User: A valine on a helix of subtilisin inhibitor 1, from Andropogoneae, sits at the heart of the site this nanobody is modelled to cover. How do the two proteins meet?

Target: MGRGGLSARSATAVVVDGGGNKELKSSWPETVGKHMVEAIAIIKSERQDVILELHTADDPQPPDYNDQRVCLFLDDSLIVVRTPVVG

Starting nanobody: QVQLVESGGGLVQAGGSLRLSCAASGFTFDKQVRAWFRRAPGKEREFVAAIRVYDGRTFYTDSVKGRFTISRDHAKNTVSLQMNSLRPEDTAVYYCATVFLPNFDLYWGQGTRVTVSA

Backbone model:
């Protein structure tokens, strides 16, 4: 299967030192202003492990931290109005 | 299993109309946001239109407003895209997508080809 895919994954094991989880994308500012379906397509393509949670535009961010949650804050037209972030 | 089946693509002259349909199985109609995307030759996939199935609220990309209408049929679990006043730049493979609520699982159809000749 990997006619072109193997070149992008030369099996570099990422040795994460204690502050280096920037390799895991945790913020999607590029989705603001997009429809929720487009935003979900982008987020799930990059982080299949996250669980999306629907919120209205006026909802506060939940106060607990959850490293697998991404809140989508949507207006009545289902447009993303705040940057989705892990948390 | 969720399946999405698109139909209605074809060849049409500019100024003409086509109606695309997307039938879904394996999911209740009211728990979805259904959308159409398209991919023109040599371009990235782009969003076209969406419908929130439970209340019928719609959203359209600017280039299709006034020409395309997305609609739903609960009895058939089908979402349609009526495309009027077609232009050559509407030529693309059109994909149906659905987002399952509450888990936000995203599913794609196989696509249906639309060609608009000058």
């Amino acid at each position: 299967m990997g006619r072109g895919g193997l070149s992008a994954r030369s099996a570099t094991a990422v040795v994460v030192d204690g502050g280096g989880n920037k390799e895991l994308k945790s913020s999607w500012p590029e989705t603001v202003g997009k429809h929720m379906v487009e935003a979900i397509a982008i987020i799930k393509s990059e982080r299949q492990d996250v669980i999306l949670e629907l919120h209205t535009a006026d909802d506060p961010q939940p106060p607990d931290y959850n490293d697998q949650r991404v809140c989508l804050f949507l207006d009545d037209s289902l447009i993303v109005v705040r940057t989705p972030v892990v948390g | 299993q969720v399946q999405l089946v698109e139909s209605g693509g074809g060849l049409v002259q500019a100024g003409g109309s086509l109606r695309l349909s997307c039938a879904a199985s394996g999911f209740t109609f009211d728990k979805q946001v259904r959308a159409w995307f398209r991919r023109a030759p040599g371009k990235e996939r782009e969003f076209v239109a969406a419908i929130r199935v439970y209340d019928g609220r719609t959203f359209y990309t600017d280039s299709v407003k006034g020409r395309f209408t997305i609609s739903r049929d609960h009895a058939k679990n089908t979402v349609s895209l009526q495309m009027n006043s077609l232009r050559p730049e509407d030529t693309a493979v059109y994909y149906c997508a659905t987002v399952f609520l509450p888990n936000f699982d995203l599913y794609w159809g196989q696509g249906t080809r639309v060609t608009v000749s000058a």

Reply: That valine is the target's Val37, and the binder's Val33, Ala35, Phe37 and Val99 gather around it. CDR2 lies against target loops bearing His35 and Asp76 to Ile79, while CDR3 reaches over the helix to the neighbouring strand. Numbering is sequential along each chain and follows no antibody scheme. Every structure and outcome here is computed, and none is measured.

User: For the first round, classify the binder's Leu106Tyr substitution as affinity-enhancing, affinity-reducing or neutral.

Reply: Affinity-reducing, by prediction. Leu106 in CDR3 rests on the target's helix at Ile40 and Ala41. With tyrosine, no reliable binding arrangement emerges, perhaps because its larger, polar-tipped ring suits this nonpolar patch poorly. The starting design remains the reference, meaning the best so far, on which each substitution is made.

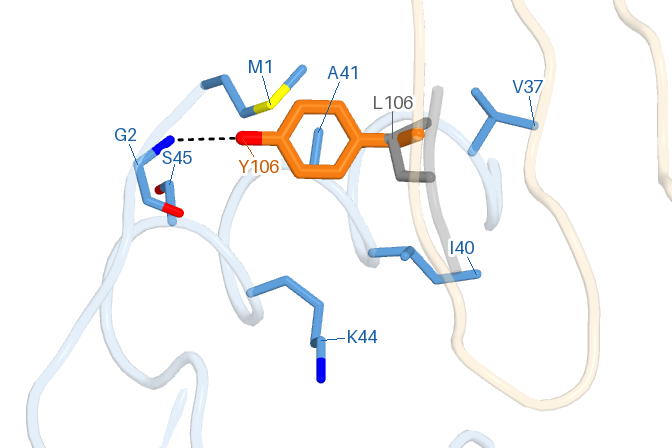
Leu106Tyr is shown with the old side chain gray, the new one orange and target residues, including Ile40, Ala41 and Lys44, blue. In every panel, a dashed line is a polar contact in that particular model; the discussion ignores those that don't recur across predictions.

User: Should I worry about Phe59Leu, or not?

Reply: Yes, binding is predicted to worsen. Phe59 in CDR2 touches the target's His35 and Ile79, and the leucine variant cannot be placed with confidence. A broad, flat ring may span those residues better than a smaller, branched side chain.

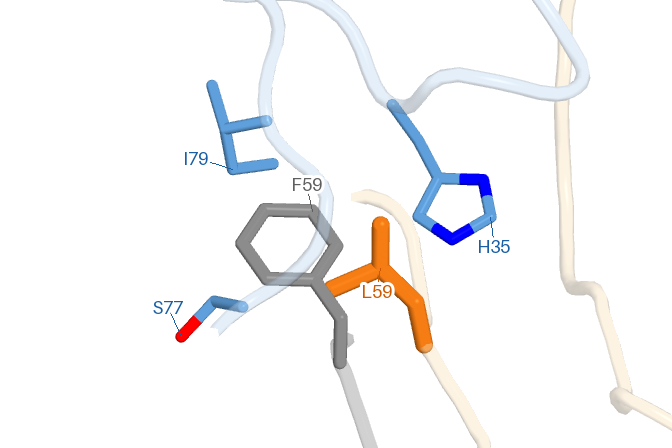
Phe59Leu is shown beside target His35, Ser77 and Ile79.

User: Is Val33Ile expected to enhance or reduce affinity?

Reply: It is expected to reduce it. Val33 in CDR1 sits against the target's Met36 and Val37. Isoleucine adds just one carbon, yet the complex becomes uncertain, which suggests little spare room against the helix.

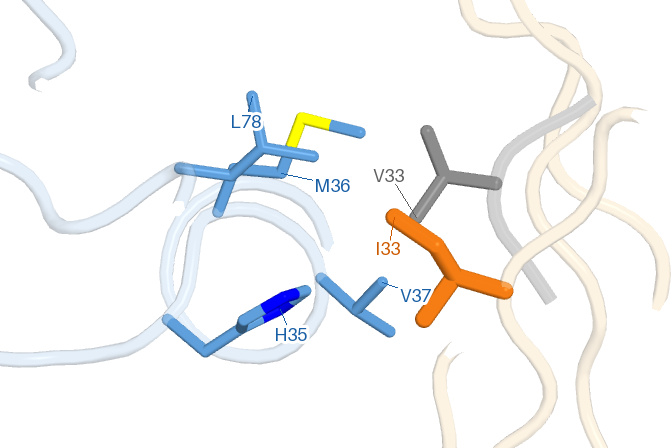
Val33Ile is shown with target His35, Met36, Val37 and Leu78.

User: Does Ala35Tyr weaken or strengthen the binder's grip?

Reply: It weakens the predicted grip. The binder's Ala35, in CDR1, meets target Val37 with only a methyl group for a side chain. The tyrosine variant has no dependable placement, plausibly because the ring crowds the helix.

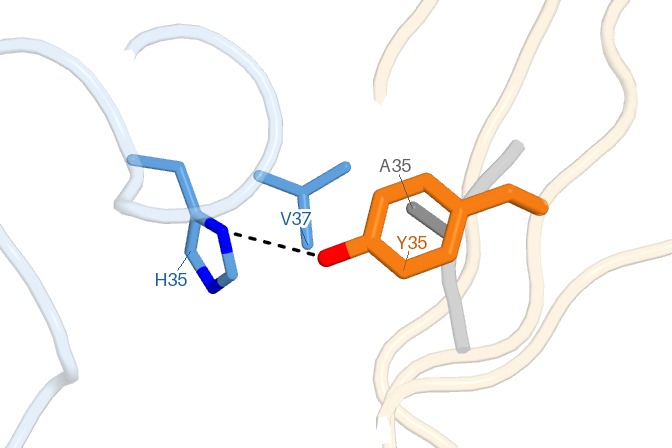
Ala35Tyr is shown beside target His35 and Val37.

User: In short, what is the expected effect of Arg57Gln?

Reply: It is expected to enhance binding. Arg57 in CDR2 leans on the target's Asp76 and hydrogen-bonds to its backbone. Glutamine keeps that bond and lies against Ser77 instead, so a shorter, uncharged side chain may settle more comfortably on this loop. Gln57 is carried forward in the new reference.

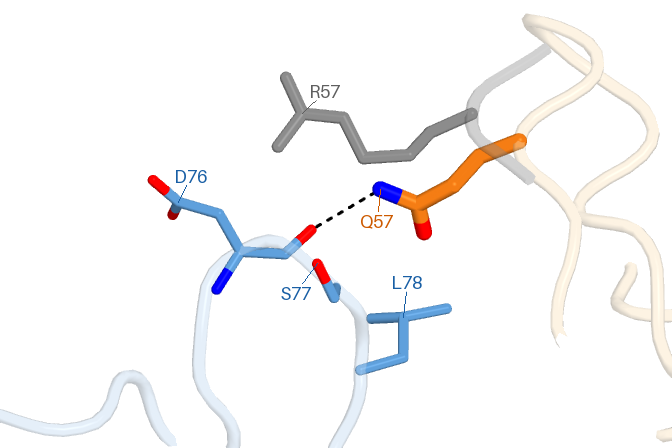
Arg57Gln is shown with target Asp76, Ser77 and Leu78.

User: I'm thinking about Ala50Tyr. Is it worth it?

Reply: Probably not; binding is predicted to fall steeply. Ala50 in CDR2 touches the target's His35, as do the binder's Phe47 and Phe59. Tyrosine leaves the docking unresolved, possibly because another ring cannot fit among them.

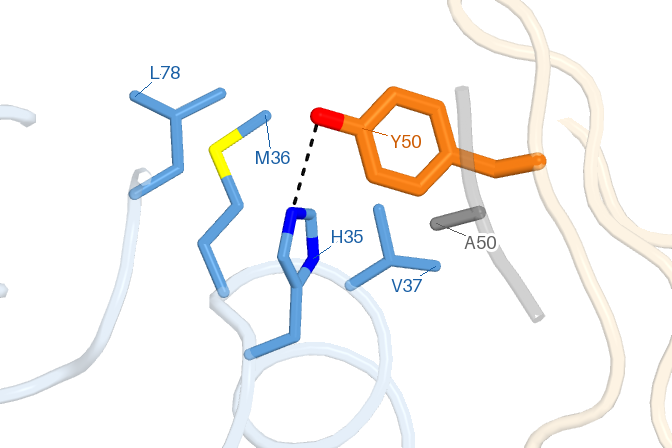
Ala50Tyr is shown with target His35, Met36, Val37 and Leu78.

User: How would you classify Asp105Asn?

Reply: As strongly affinity-reducing in the prediction. Asp105 in CDR3 has no persistent contact with the target, and the asparagine variant has no trustworthy placement, so contacts do not explain the loss. The charge might help shape the loop that presents the binder's Phe104 and Leu106.

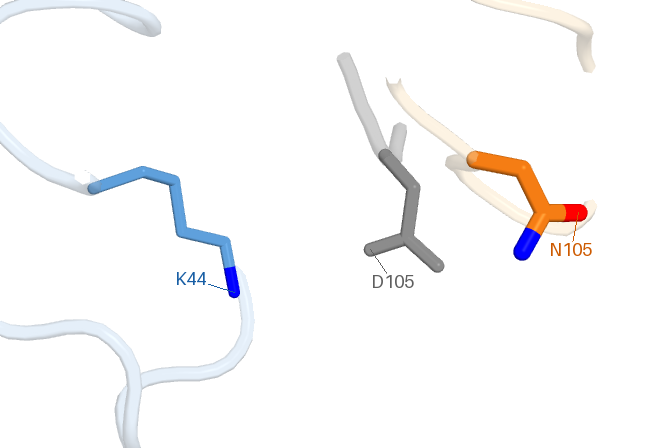
Asp105Asn is overlaid on the reference's pose, with target Lys44.

User: Is Phe29Ser a cause for concern, or not?

Reply: It is, as predicted binding is far worse. Phe29 in CDR1 makes no lasting target contact either, yet serine leaves the complex uncertain. A phenylalanine here commonly tucks into the antibody's own fold, so lost support for CDR1 is a possible cause.

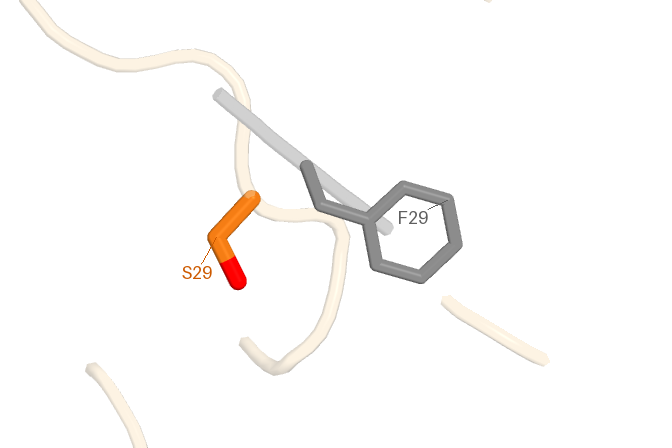
Phe29Ser is shown with no target residue near enough to draw.

User: Should Arg52Trp be expected to raise or lower affinity?

Reply: It is expected to lower it greatly. Arg52 in CDR2 lies against the target's Leu78, whereas tryptophan yields no convincing arrangement. Arginine's flexible stem can pack on a leucine while its charged tip stays in water, something a rigid double ring may be unable to mimic.

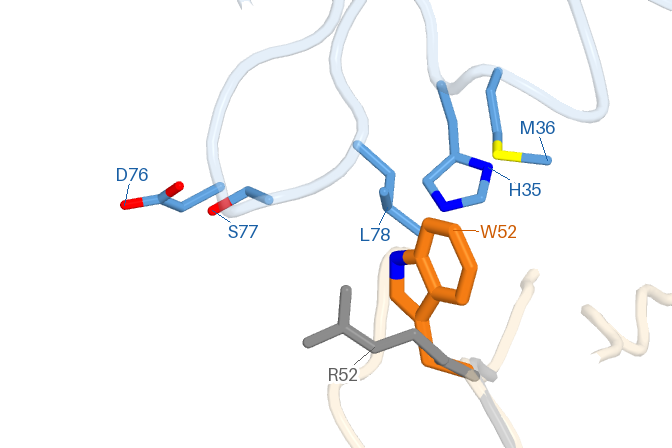
Arg52Trp is overlaid on the reference's pose, near target Asp76, Ser77 and Leu78.

User: Does Val99Leu tighten or loosen the grip?

Reply: It loosens the modelled grip considerably. In the reference, Val99 in CDR3 nestles against the target's Met36, Val37 and Ile40. With leucine the fit is undetermined; its extra reach may hold the binder off the helix even though it is also hydrophobic.

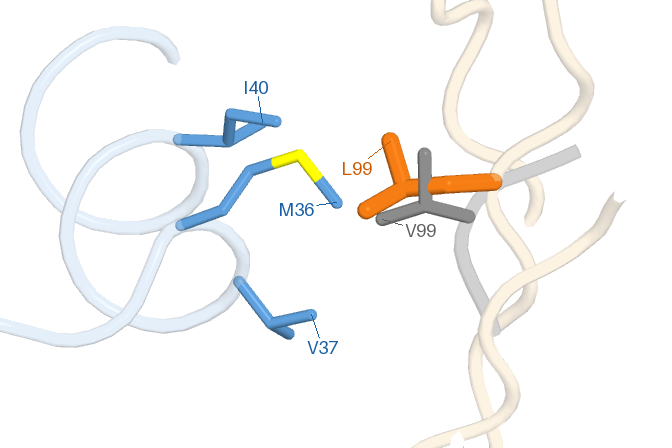
Val99Leu is shown with target Met36, Val37 and Ile40.

User: Briefly, what should Val33Gly do to binding?

Reply: It is expected to diminish binding sharply. Glycine removes the side chain that meets target Met36 and Val37, and no reliable complex results. Since isoleucine also loses ground, the position seems to need filling without overfilling.

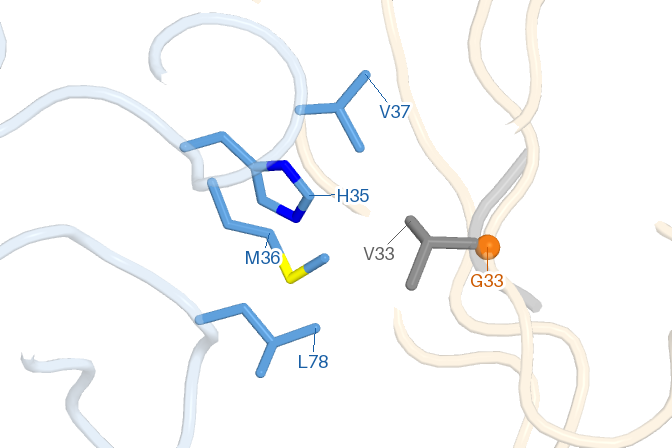
Val33Gly is overlaid on the reference's pose, near target Met36, Val37 and Leu78.

User: Would Arg52Ile be worthwhile?

Reply: Probably not; a large drop in binding is predicted. Isoleucine might seem a natural partner for target Leu78, which arginine touches, but the variant finds no clear position. Together with tryptophan, this suggests that hydrophobicity cannot replace arginine's flexibility or charge.

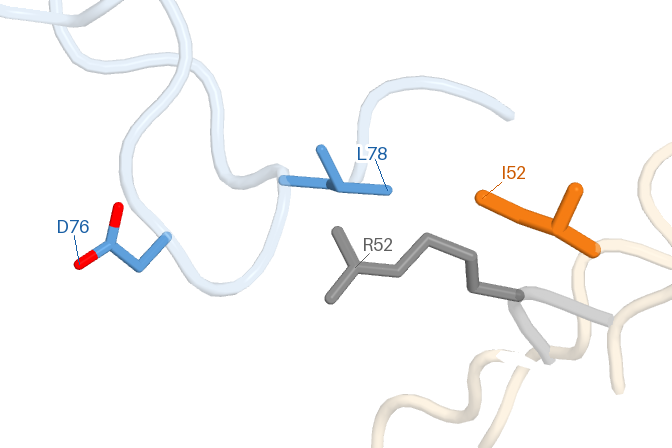
Arg52Ile is shown beside target Asp76 and Leu78.

User: Which class does Ala50Gln fall in: enhancing, reducing or neutral?

Reply: Reducing, by a wide predicted margin. Alanine's contact with target His35 gives way to an uncertain complex. Glutamine and tyrosine differ in chemistry but both outsize alanine, so lack of space is the likeliest shared problem.

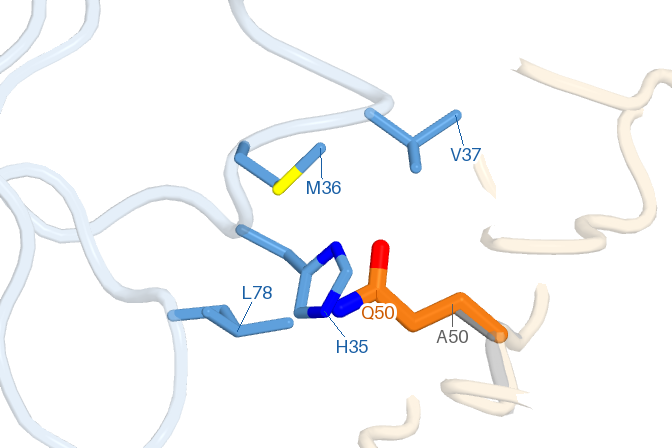
Ala50Gln is overlaid on the reference's pose, near target His35, Met36 and Val37.

User: Need I worry about Leu106Ile, or is it fine?

Reply: Worry is warranted, since binding is predicted to worsen greatly. In the current reference Leu106 touches target Ala41, and its isomer gives no dependable docking. Isoleucine branches closer to the backbone, so this round and the tyrosine round both point to a preference for leucine's shape.

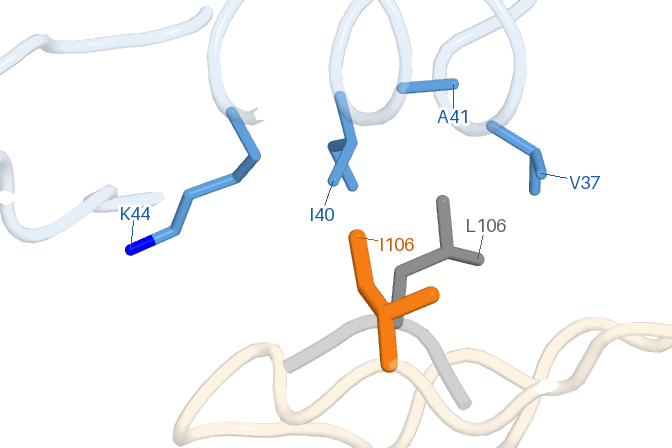
Leu106Ile is overlaid on the reference's pose, near target Ile40, Ala41 and Lys44.

User: Is Val33Ser likely to be affinity-enhancing or affinity-reducing?

Reply: It is expected to be strongly reducing. Serine is small and polar, probably a poor replacement for valine against the target's greasy Met36 and Val37, and the variant's placement is unclear. Valine thus outranks isoleucine, glycine and serine here.

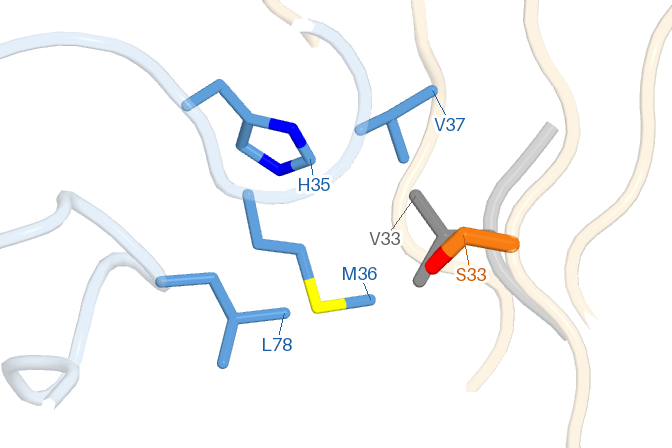
Val33Ser is shown with target His35, Met36, Val37 and Leu78.

User: Does Gln57Leu weaken or strengthen the hold on the target?

Reply: Neither; the predicted hold is essentially unchanged. Leucine loses the hydrogen bond to the target's Asp76 backbone, keeps the contact with Ser77 and adds one with Leu78. The new nonpolar packing may offset the lost bond, or the bond may matter little. The reference keeps Gln57.

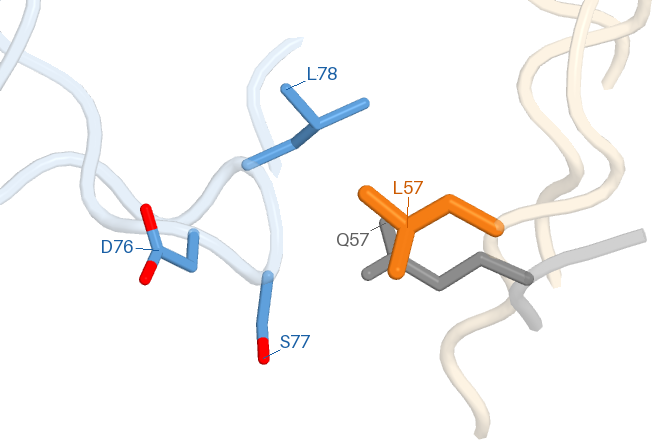
Gln57Leu is shown with target Asp76, Ser77 and Leu78.

User: What effect is expected from Asp55Ser?

Reply: It is expected to enhance binding. Neither aspartate nor serine at this CDR2 position touches the target consistently, so contacts do not account for the gain. Removing a negative charge from the loop that approaches target Asp76 might help, but that is conjecture. Ser55 joins Gln57 in the reference.

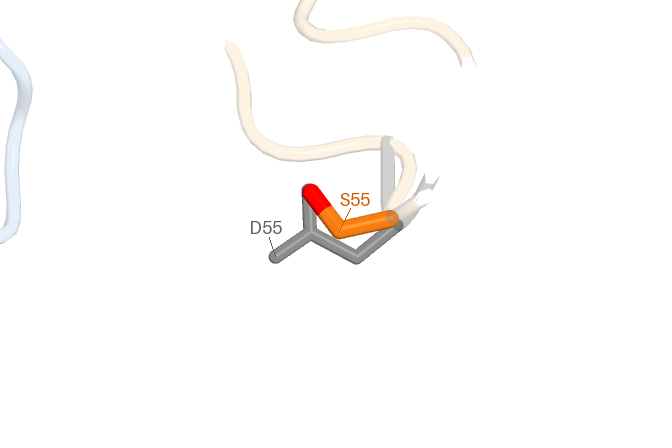
Asp55Ser is shown with no target residue near enough to draw.

User: And Phe104Leu, is that worth making?

Reply: Probably, yes. A large gain in binding is predicted. Phe104 in CDR3 sits between the target's helix and strands, touching Met36, Ile40, Leu52, Glu53, Leu54 and Leu72. Leucine gives up Met36 and Glu53 but keeps the rest, and the binder's Val33 now also reaches target Leu78. The smaller side chain may fit this aliphatic patch better and let the whole binder settle. This variant becomes the reference.

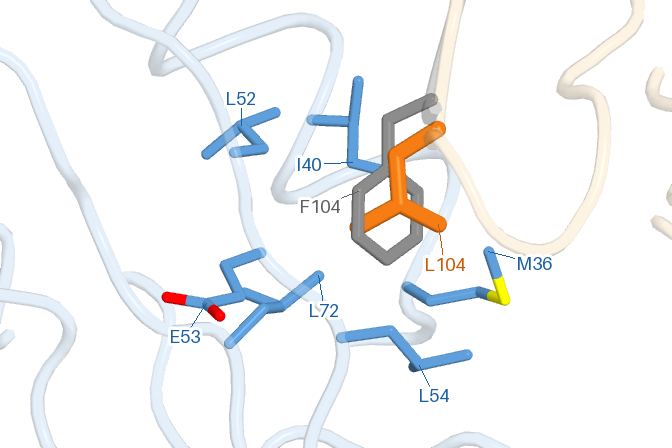
Phe104Leu is shown with target Met36, Ile40, Leu52, Glu53, Leu54 and Leu72.

User: Which design ranks highest overall?

Reply: The one carrying Asp55Ser/Arg57Gln/Phe104Leu. Its predicted binding is far better than that of the start, and its interface is modelled with confidence.

Final nanobody: QVQLVESGGGLVQAGGSLRLSCAASGFTFDKQVRAWFRRAPGKEREFVAAIRVYSGQTFYTDSVKGRFTISRDHAKNTVSLQMNSLRPEDTAVYYCATVFLPNLDLYWGQGTRVTVSA

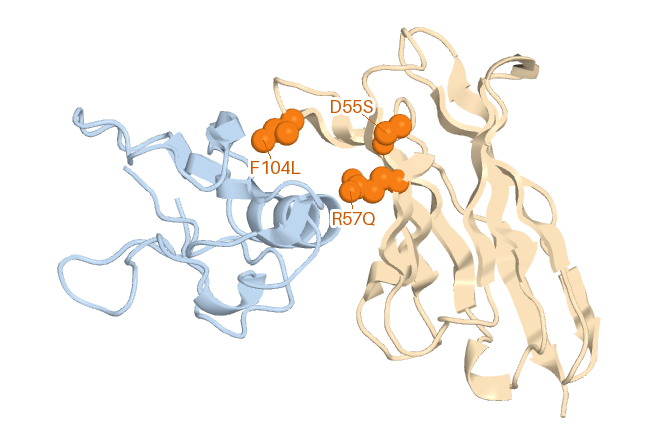
The whole final complex is shown with the target pale blue, the binder pale orange and the Asp55Ser/Arg57Gln/Phe104Leu side chains as orange spheres.

User: What does this target want from a binder?

Reply: The predictions favor closely sized nonpolar side chains along its helix: the binder's Val33, Ala35 and Val99 around target Val37, and Leu106 against target Ile40 and Ala41. At binder position 104, they favor leucine over phenylalanine for the patch formed by target Ile40, Leu52, Leu54 and Leu72. The framework's Phe37, Phe47 and Trp108 also line the interface, though no round tests them.

In CDR2, they favor a tiny Ala50 and an aromatic Phe59 beside target His35, and a long, flexible Arg52 on target Leu78. An uncharged glutamine or leucine suits binder position 57, and serine is preferred to aspartate at 55.

They argue against added bulk at binder positions 33, 35, 50 and 99, a smaller residue at 33 or 59, hydrophobic replacements for Arg52, and reshaping Leu106. They also favor keeping the binder's Phe29 and Asp105, which appear to matter without steadily touching the target.